Client: A loop asparagine, tucked between an aspartate and another asparagine, marks this site on a Roadblock/LAMTOR2 domain-containing protein from Erysiphaceae. The binder is a nanobody.

The target sequence is: MATTSNVSSIVTETMQRLSSKSSVIATIAIDRKTSTVLASSGQTGVFQFSKATTNAPAPNSSNESPPPTTSNITEFAVKIWDYVNNSLKMILDIDQEDDLKLLRVRTKKYELVIVPDNNYIFVVAHEIRP

The starting nanobody is: QVQLVESGGGLVQAGGSLRLSCAASGFDISGAYTWWYRQAPGKEREWVAAIGGGSDDTWYADSVKGRFTISRDNAKNTVYLQMNSLKPEDTAVYYCNVKESKAFFPNKDYWGQGTQVTVSA

Structure prediction before any mutation:
Amino acid sequence: MATTSNVSSIVTETMQRLSSKSSVIATIAIDRKTSTVLASSGQTGVFQFSKATTNAPAPNSSNESPPPTTSNITEFAVKIWDYVNNSLKMILDIDQEDDLKLLRVRTKKYELVIVPDNNYIFVVAHEIRP
Amino acid sequence: QVQLVESGGGLVQAGGSLRLSCAASGFDISGAYTWWYRQAPGKEREWVAAIGGGSDDTWYADSVKGRFTISRDNAKNTVYLQMNSLKPEDTAVYYCNVKESKAFFPNKDYWGQGTQVTVSA
């Protein structure tokens, strides 16, 4: 519970504001330089990958029990970080004086709003409304 | 308070080299775009080169490709412009520009005061 409290007050305040909206399923803050997850809130299990762990009669995975949710968030954060960097590269290839302010990606599952700045990437997953 | 200080300009003969520095304070340059611009007398300011945050991707104006190299030293919070094979048309005041990007807010631009580069024939 405690060690993420060393994250700057900017992240904490921003995450609280983002998480207060009723349509928000989950929120993640990612370090802009390292791709590491700085904070998360809400139902982060929505970021699961198609490579779900199988529990067929294969050997048990009791040797190490990293939380599946934490592993999925870490992989998700790296993918978002790459997407932001590549999107920024595309924008600057088109107009070297431009900047990336917001990405909005709607899938069948949710809508991701991705807001980068110099220090962070904020990701908000919203419900899709019919 | 964000401050940008350019240095390294001077007088050089055509074919020569200079390295410009843009030292930043009050701002972490490693996650941000930094641009070099130049302005010759009587002309509009023109973009020269850019370096991005994160992956250190670089971009160059066609007029300087292959001659200029932009780089960043995160430990010194400084961006450099190595200028080789200089031509008289490179004569200008060179400025660095950094955009402070804050999520959910407009960017804020910071400019240095510039450093003069003069290339003699």

Consultant: That is the target's Asn118, numbering each chain sequentially rather than by an antibody scheme. All structures and binding effects here are computed estimates, untested by experiment.

Client: Does W35N/S101Y/P106W help or hurt?

Consultant: It is predicted to hurt badly, with no reliable binding mode. In the starting design, Trp35 in CDR1 hydrogen-bonds to the target's Gln96 backbone, while Ser101 in CDR3 pairs backbones with Asn118. Tyrosine may crowd that close approach, though the peripheral Pro106 also changes.

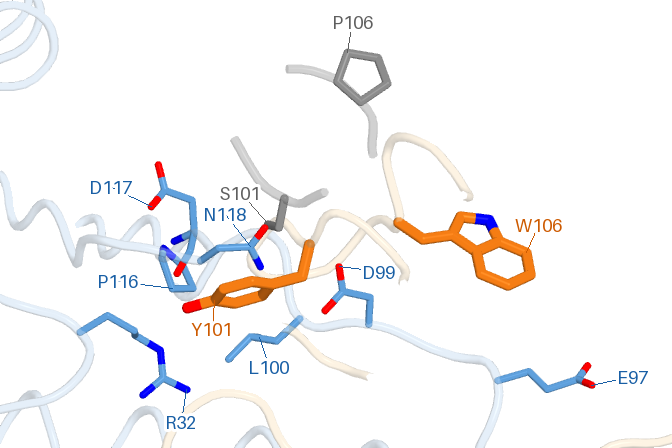
S101Y and P106W overlaid on the earlier pose near target Asp117 and Asn118, with old side chains gray, new ones orange and target residues blue. Here and below, any dashes link polar atoms that lie close in one sampled model; the discussion ignores those that don't recur across predictions.

Client: Rate A32H/Y33A/E100V as positive, negative or null for affinity.

Consultant: Strongly negative, most likely, as the model finds no convincing complex. The binder's Ala32 and Glu100 only graze Asn118, but its Tyr33 covers the target's Leu88, Leu92 and Asp99. Losing that ring is a plausible cause.

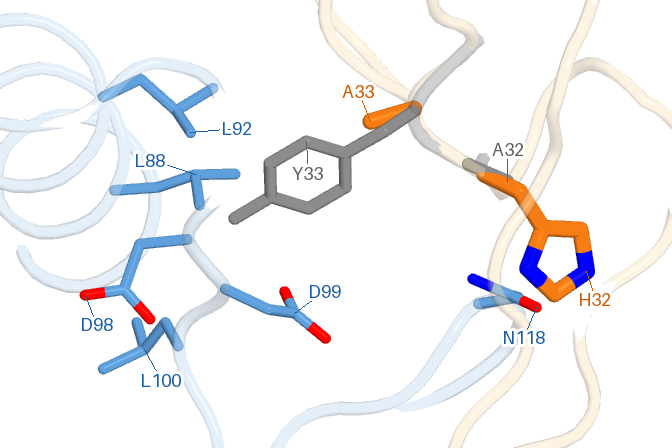
Y33A and A32H overlaid on the earlier pose near target Leu88, Leu92 and Asn118.

Client: Is binding enhanced by G54D/K99Q/F104Y/F105L?

Consultant: No, predicted binding is greatly diminished, and the placement becomes uncertain. The binder's Gly54 and Lys99 start with marginal contacts, Phe104 rests against the target's Leu18 and Val115, and Phe105 bonds through its backbone to Lys101. Blame cannot be assigned among them.

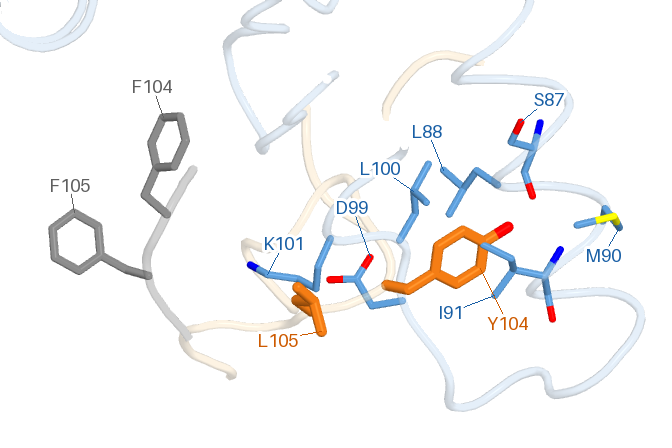
F104Y and F105L overlaid on the earlier pose near target Leu88, Asp99 and Lys101.

Client: Does Y33D/F104G/N107T help or hurt?

Consultant: It hurts greatly in the prediction, leaving no dependable pose. Two aromatic rings disappear from hydrophobic patches, and threonine may be too short to keep the hydrogen bonds from the binder's Asn107 to the target's Asp99 and Lys101.

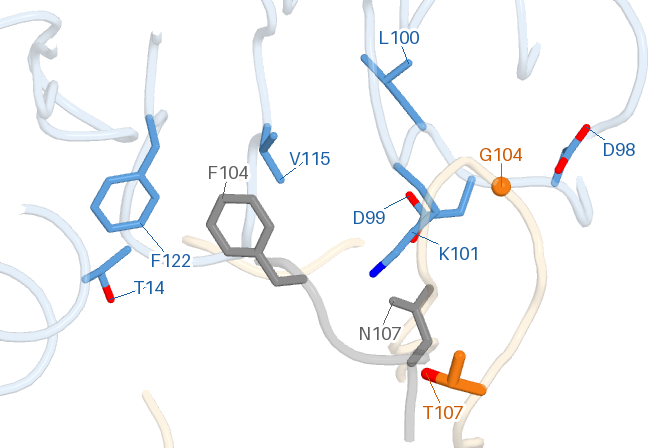
F104G and N107T overlaid on the earlier pose near target Asp99, Lys101 and Val115.

Client: How does G53M/A103G/P106I rate?

Consultant: Very negative, most likely, without a settled docking. The binder's Ala103 nestles against the target's Val115, Asp117 and Phe122. Glycine removes its methyl group and may loosen CDR3, although added bulk at the lightly touching positions 53 and 106 could also matter.

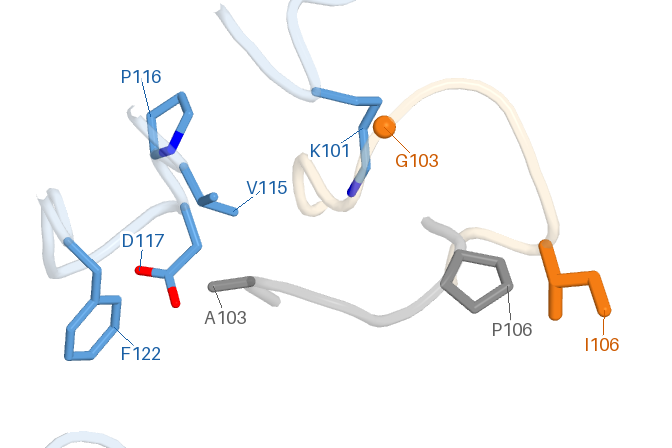
A103G and P106I overlaid on the earlier pose near target Val115, Asp117 and Phe122.

Client: Does S30D/G31A/K102R/A103K enhance binding?

Consultant: No, it is expected to fall sharply, and no trustworthy pose emerges. The binder's Ser30 lies against the target's Lys33, while Gly31 and Lys102 sit at the fringe. A long, charged lysine may not fit Ala103's snug space.

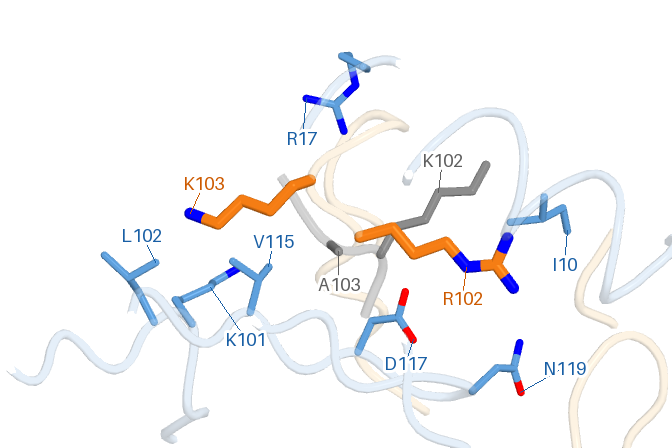
A103K and K102R near target Lys101, Val115 and Asp117.

Client: Does F27L/S30T/Y33T/G53D help or hurt?

Consultant: It hurts severely in the model, again without a credible complex. The binder gives up Phe27's ring against Asn118 and Tyr33's against the leucines. Every design so far lacking a ring at 33 fares badly, though each carries other substitutions.

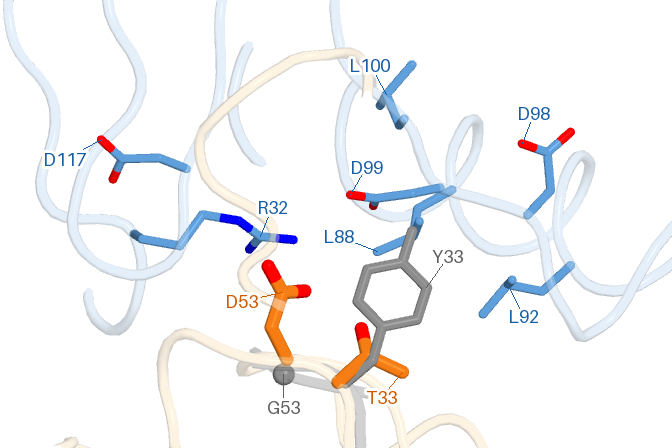
Y33T and G53D overlaid on the earlier pose near target Arg32, Leu88 and Leu92.

Client: How would you rate F104Y?

Consultant: Negative, most likely. Tyrosine still meets the target's Leu18 and Val115, but elsewhere the framework's Tyr37 loses its hydrogen bond to Glu97. The added hydroxyl may suit this greasy patch poorly and shift the binder. The starting design remains the current lead.

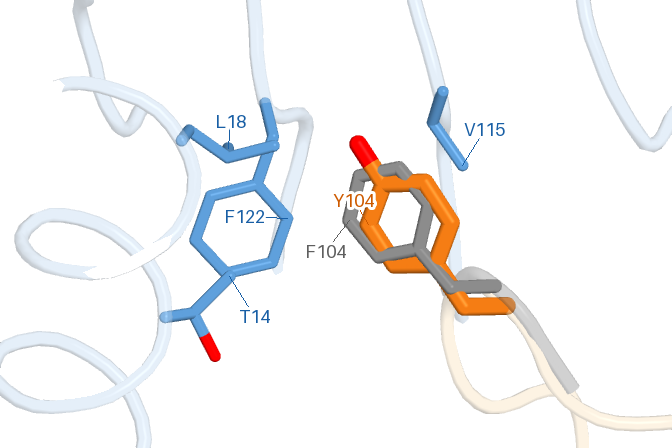
F104Y near target Thr14, Leu18, Val115 and Phe122.

Client: Is binding enhanced by F27H/G53V/W59R/F104L?

Consultant: No, predicted binding is essentially unaltered, so these are not kept. His27 retains contact with Asn118, and Val53 reaches the target's Arg32. In CDR2, Arg59 forms a salt bridge with Asp93, replacing tryptophan's hydrogen bond and its contacts with Lys89 and Leu92. Leu104 touches Arg17 instead of the hydrophobic patch, and Trp35 loses its hydrogen bond. Gains and losses may cancel.

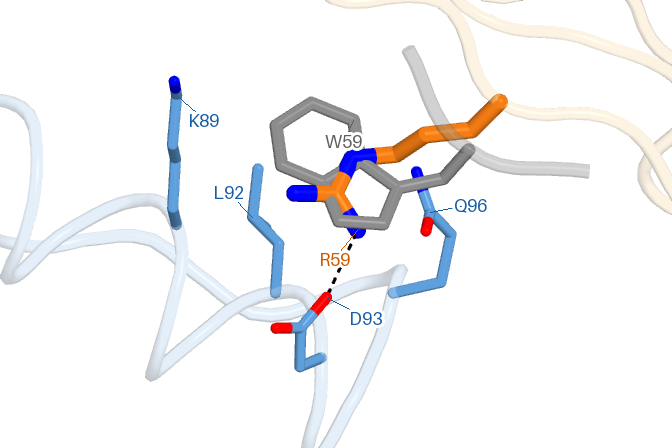
W59R near target Lys89, Leu92, Asp93 and Gln96.

Client: Does A32H/G54Y/D109H help or hurt?

Consultant: It helps, by the prediction, and becomes the current lead. His32 settles against Asn118, which alanine only brushes. Tyr54 in CDR2 lies along the target's Arg32 and Lys33 and hydrogen-bonds to the Asn118 backbone. Aromatic rings suit those long basic side chains, so this added coverage probably contributes. His109 makes no lasting contact.

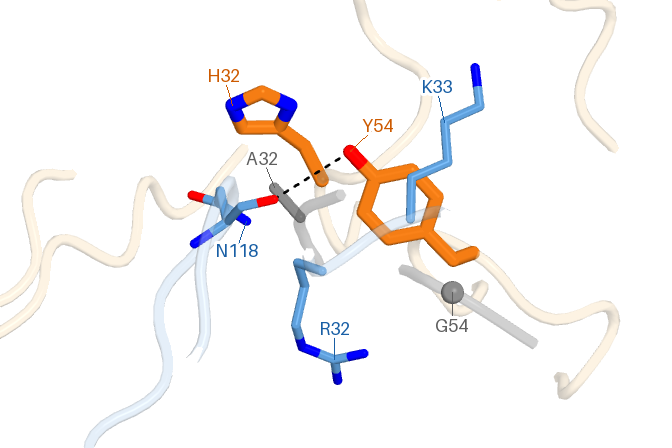
G54Y and A32H near target Arg32, Lys33 and Asn118.

Client: Rate W59M/S101N/F104W/N107Y against that lead.

Consultant: Negative, most likely, so the lead stands. The binder's Asn101 adds hydrogen bonds to the target's Leu100, Lys101 and Pro116, and Trp104 extends to Thr14. But Met59 gives up Leu92 and Asp93, and Tyr107 keeps Asp99 while losing Lys101. Those losses may outweigh the new bonds.

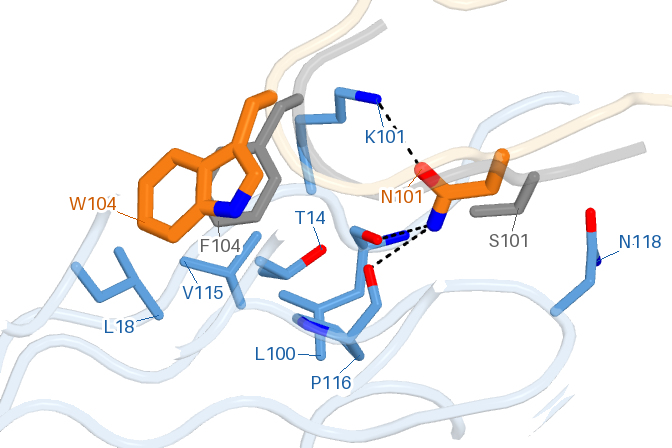
S101N and F104W near target Thr14, Leu18, Lys101 and Pro116.

Client: Is binding enhanced by Y33F/E100Q/F105T?

Consultant: No, it is essentially unchanged in the model, and none is carried forward. Phe33 covers the target's Leu88 and Leu92 as tyrosine does, suggesting the ring matters more than the hydroxyl. Gln100 stays marginal, and Thr105 keeps the bond to the target's Lys101, which needs only the binder's backbone.

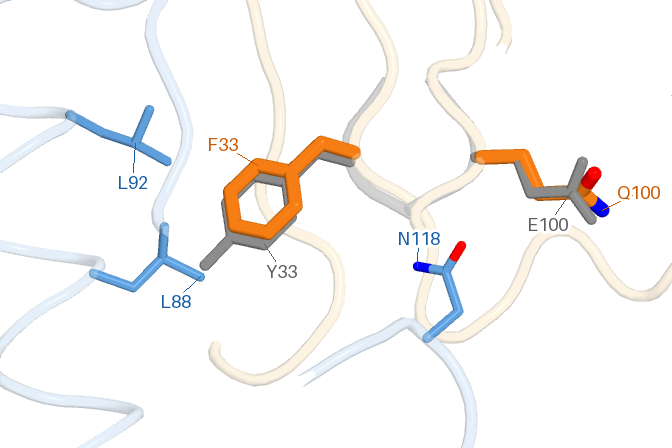
Y33F and E100Q near target Leu88, Leu92 and Asn118.

Client: Does S30E/D57T/K99R/F105E help or hurt?

Consultant: It is predicted to help, and becomes the current lead. Glu30 forms a salt bridge with the target's Lys33, where serine no longer holds a steady contact. Arg99 keeps lysine's bond to the Asp98 backbone and adds a salt bridge with the target's Asp99. Thr57 still touches Lys89 but surrenders aspartate's salt bridge, and Glu105 preserves the backbone bond. The new charge pairs plausibly outweigh the lost one.

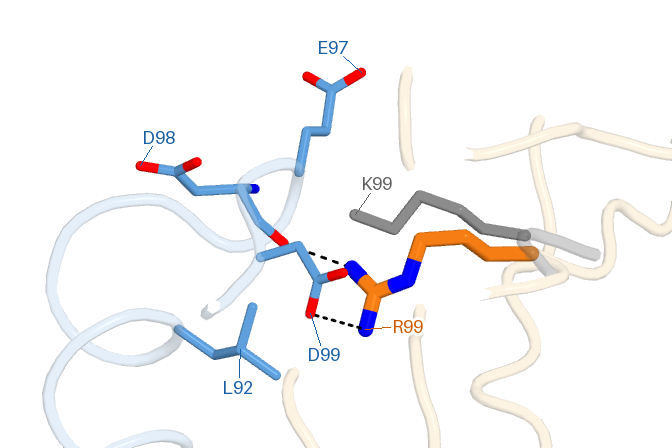
K99R near target Glu97, Asp98 and Asp99.

Client: How does E100L/S101Y/A103L/N107R rate?

Consultant: Heavily negative, most likely, with no believable binding mode. The binder's Ser101 and Ala103 hold CDR3 against the target's Asp117 and Asn118, and much larger residues may push it away. Asn107's hydrogen bonds are also at risk, while Glu100 has little contact to lose.

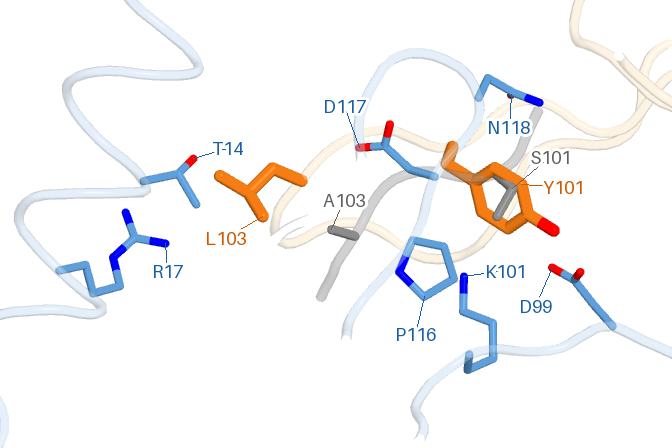
S101Y and A103L overlaid on the earlier pose near target Asp99, Asp117 and Asn118.

Client: Is binding enhanced by S55L?

Consultant: Yes, enhanced in the prediction, and it is kept. Neither serine nor leucine at this CDR2 position steadily touches the target. The binder's His32 gains a hydrogen bond to Asn118 while Gly31 loses one, so the contacts do not clearly explain the gain.

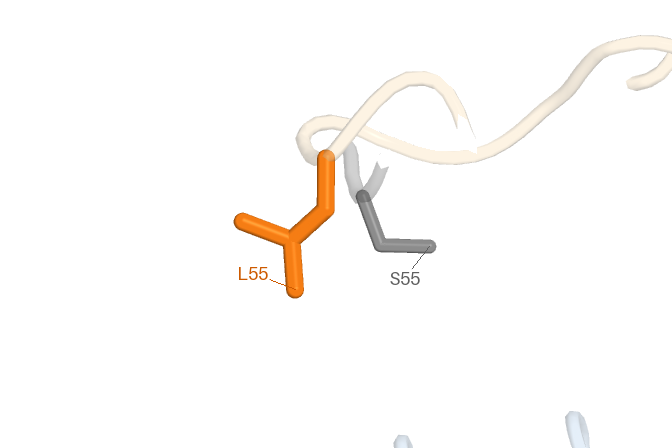
S55L, with no target residue close enough to be drawn.

Client: Which design is best overall?

Consultant: That one, carrying S30E/A32H/G54Y/S55L/D57T/K99R/F105E/D109H. Its predicted binding is far better than the starting design's, with moderate confidence in the interface.

Its sequence is: QVQLVESGGGLVQAGGSLRLSCAASGFDIEGHYTWWYRQAPGKEREWVAAIGGYLDTTWYADSVKGRFTISRDNAKNTVYLQMNSLKPEDTAVYYCNVRESKAFEPNKHYWGQGTQVTVSA

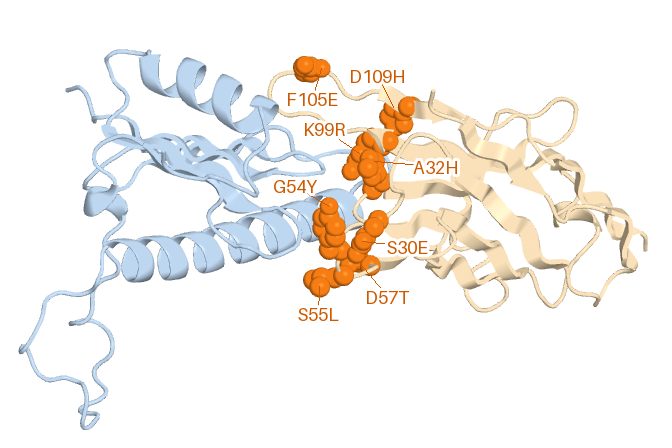
The whole final complex, with the target pale blue, the binder pale orange and side chains that differ from the start as orange spheres.

Client: What does this target want from a binder?

Consultant: The predictions favor a CDR3 lying close along the target's Val115 to Asn118, with small Ser101 and Ala103, Phe104 on Leu18 and Val115, and Asn107 bonding to Asp99 and Lys101. They favor an aromatic ring at binder position 33 over the leucines, with Trp35, Tyr37, Trp47 and Trp59 engaging the stretch from Leu92 to Glu97. His32 and Tyr54 surround Asn118, while Glu30 and Arg99 complement the target's Lys33 and Asp99. Position 105 tolerates varied side chains, and Leu55 is favored for unclear reasons.

They disfavor tyrosine at 104. Less certainly, because these substitutions come in groups, they argue against losing the ring at 33, placing tyrosine at 101, or replacing Ala103 with glycine or anything bulky.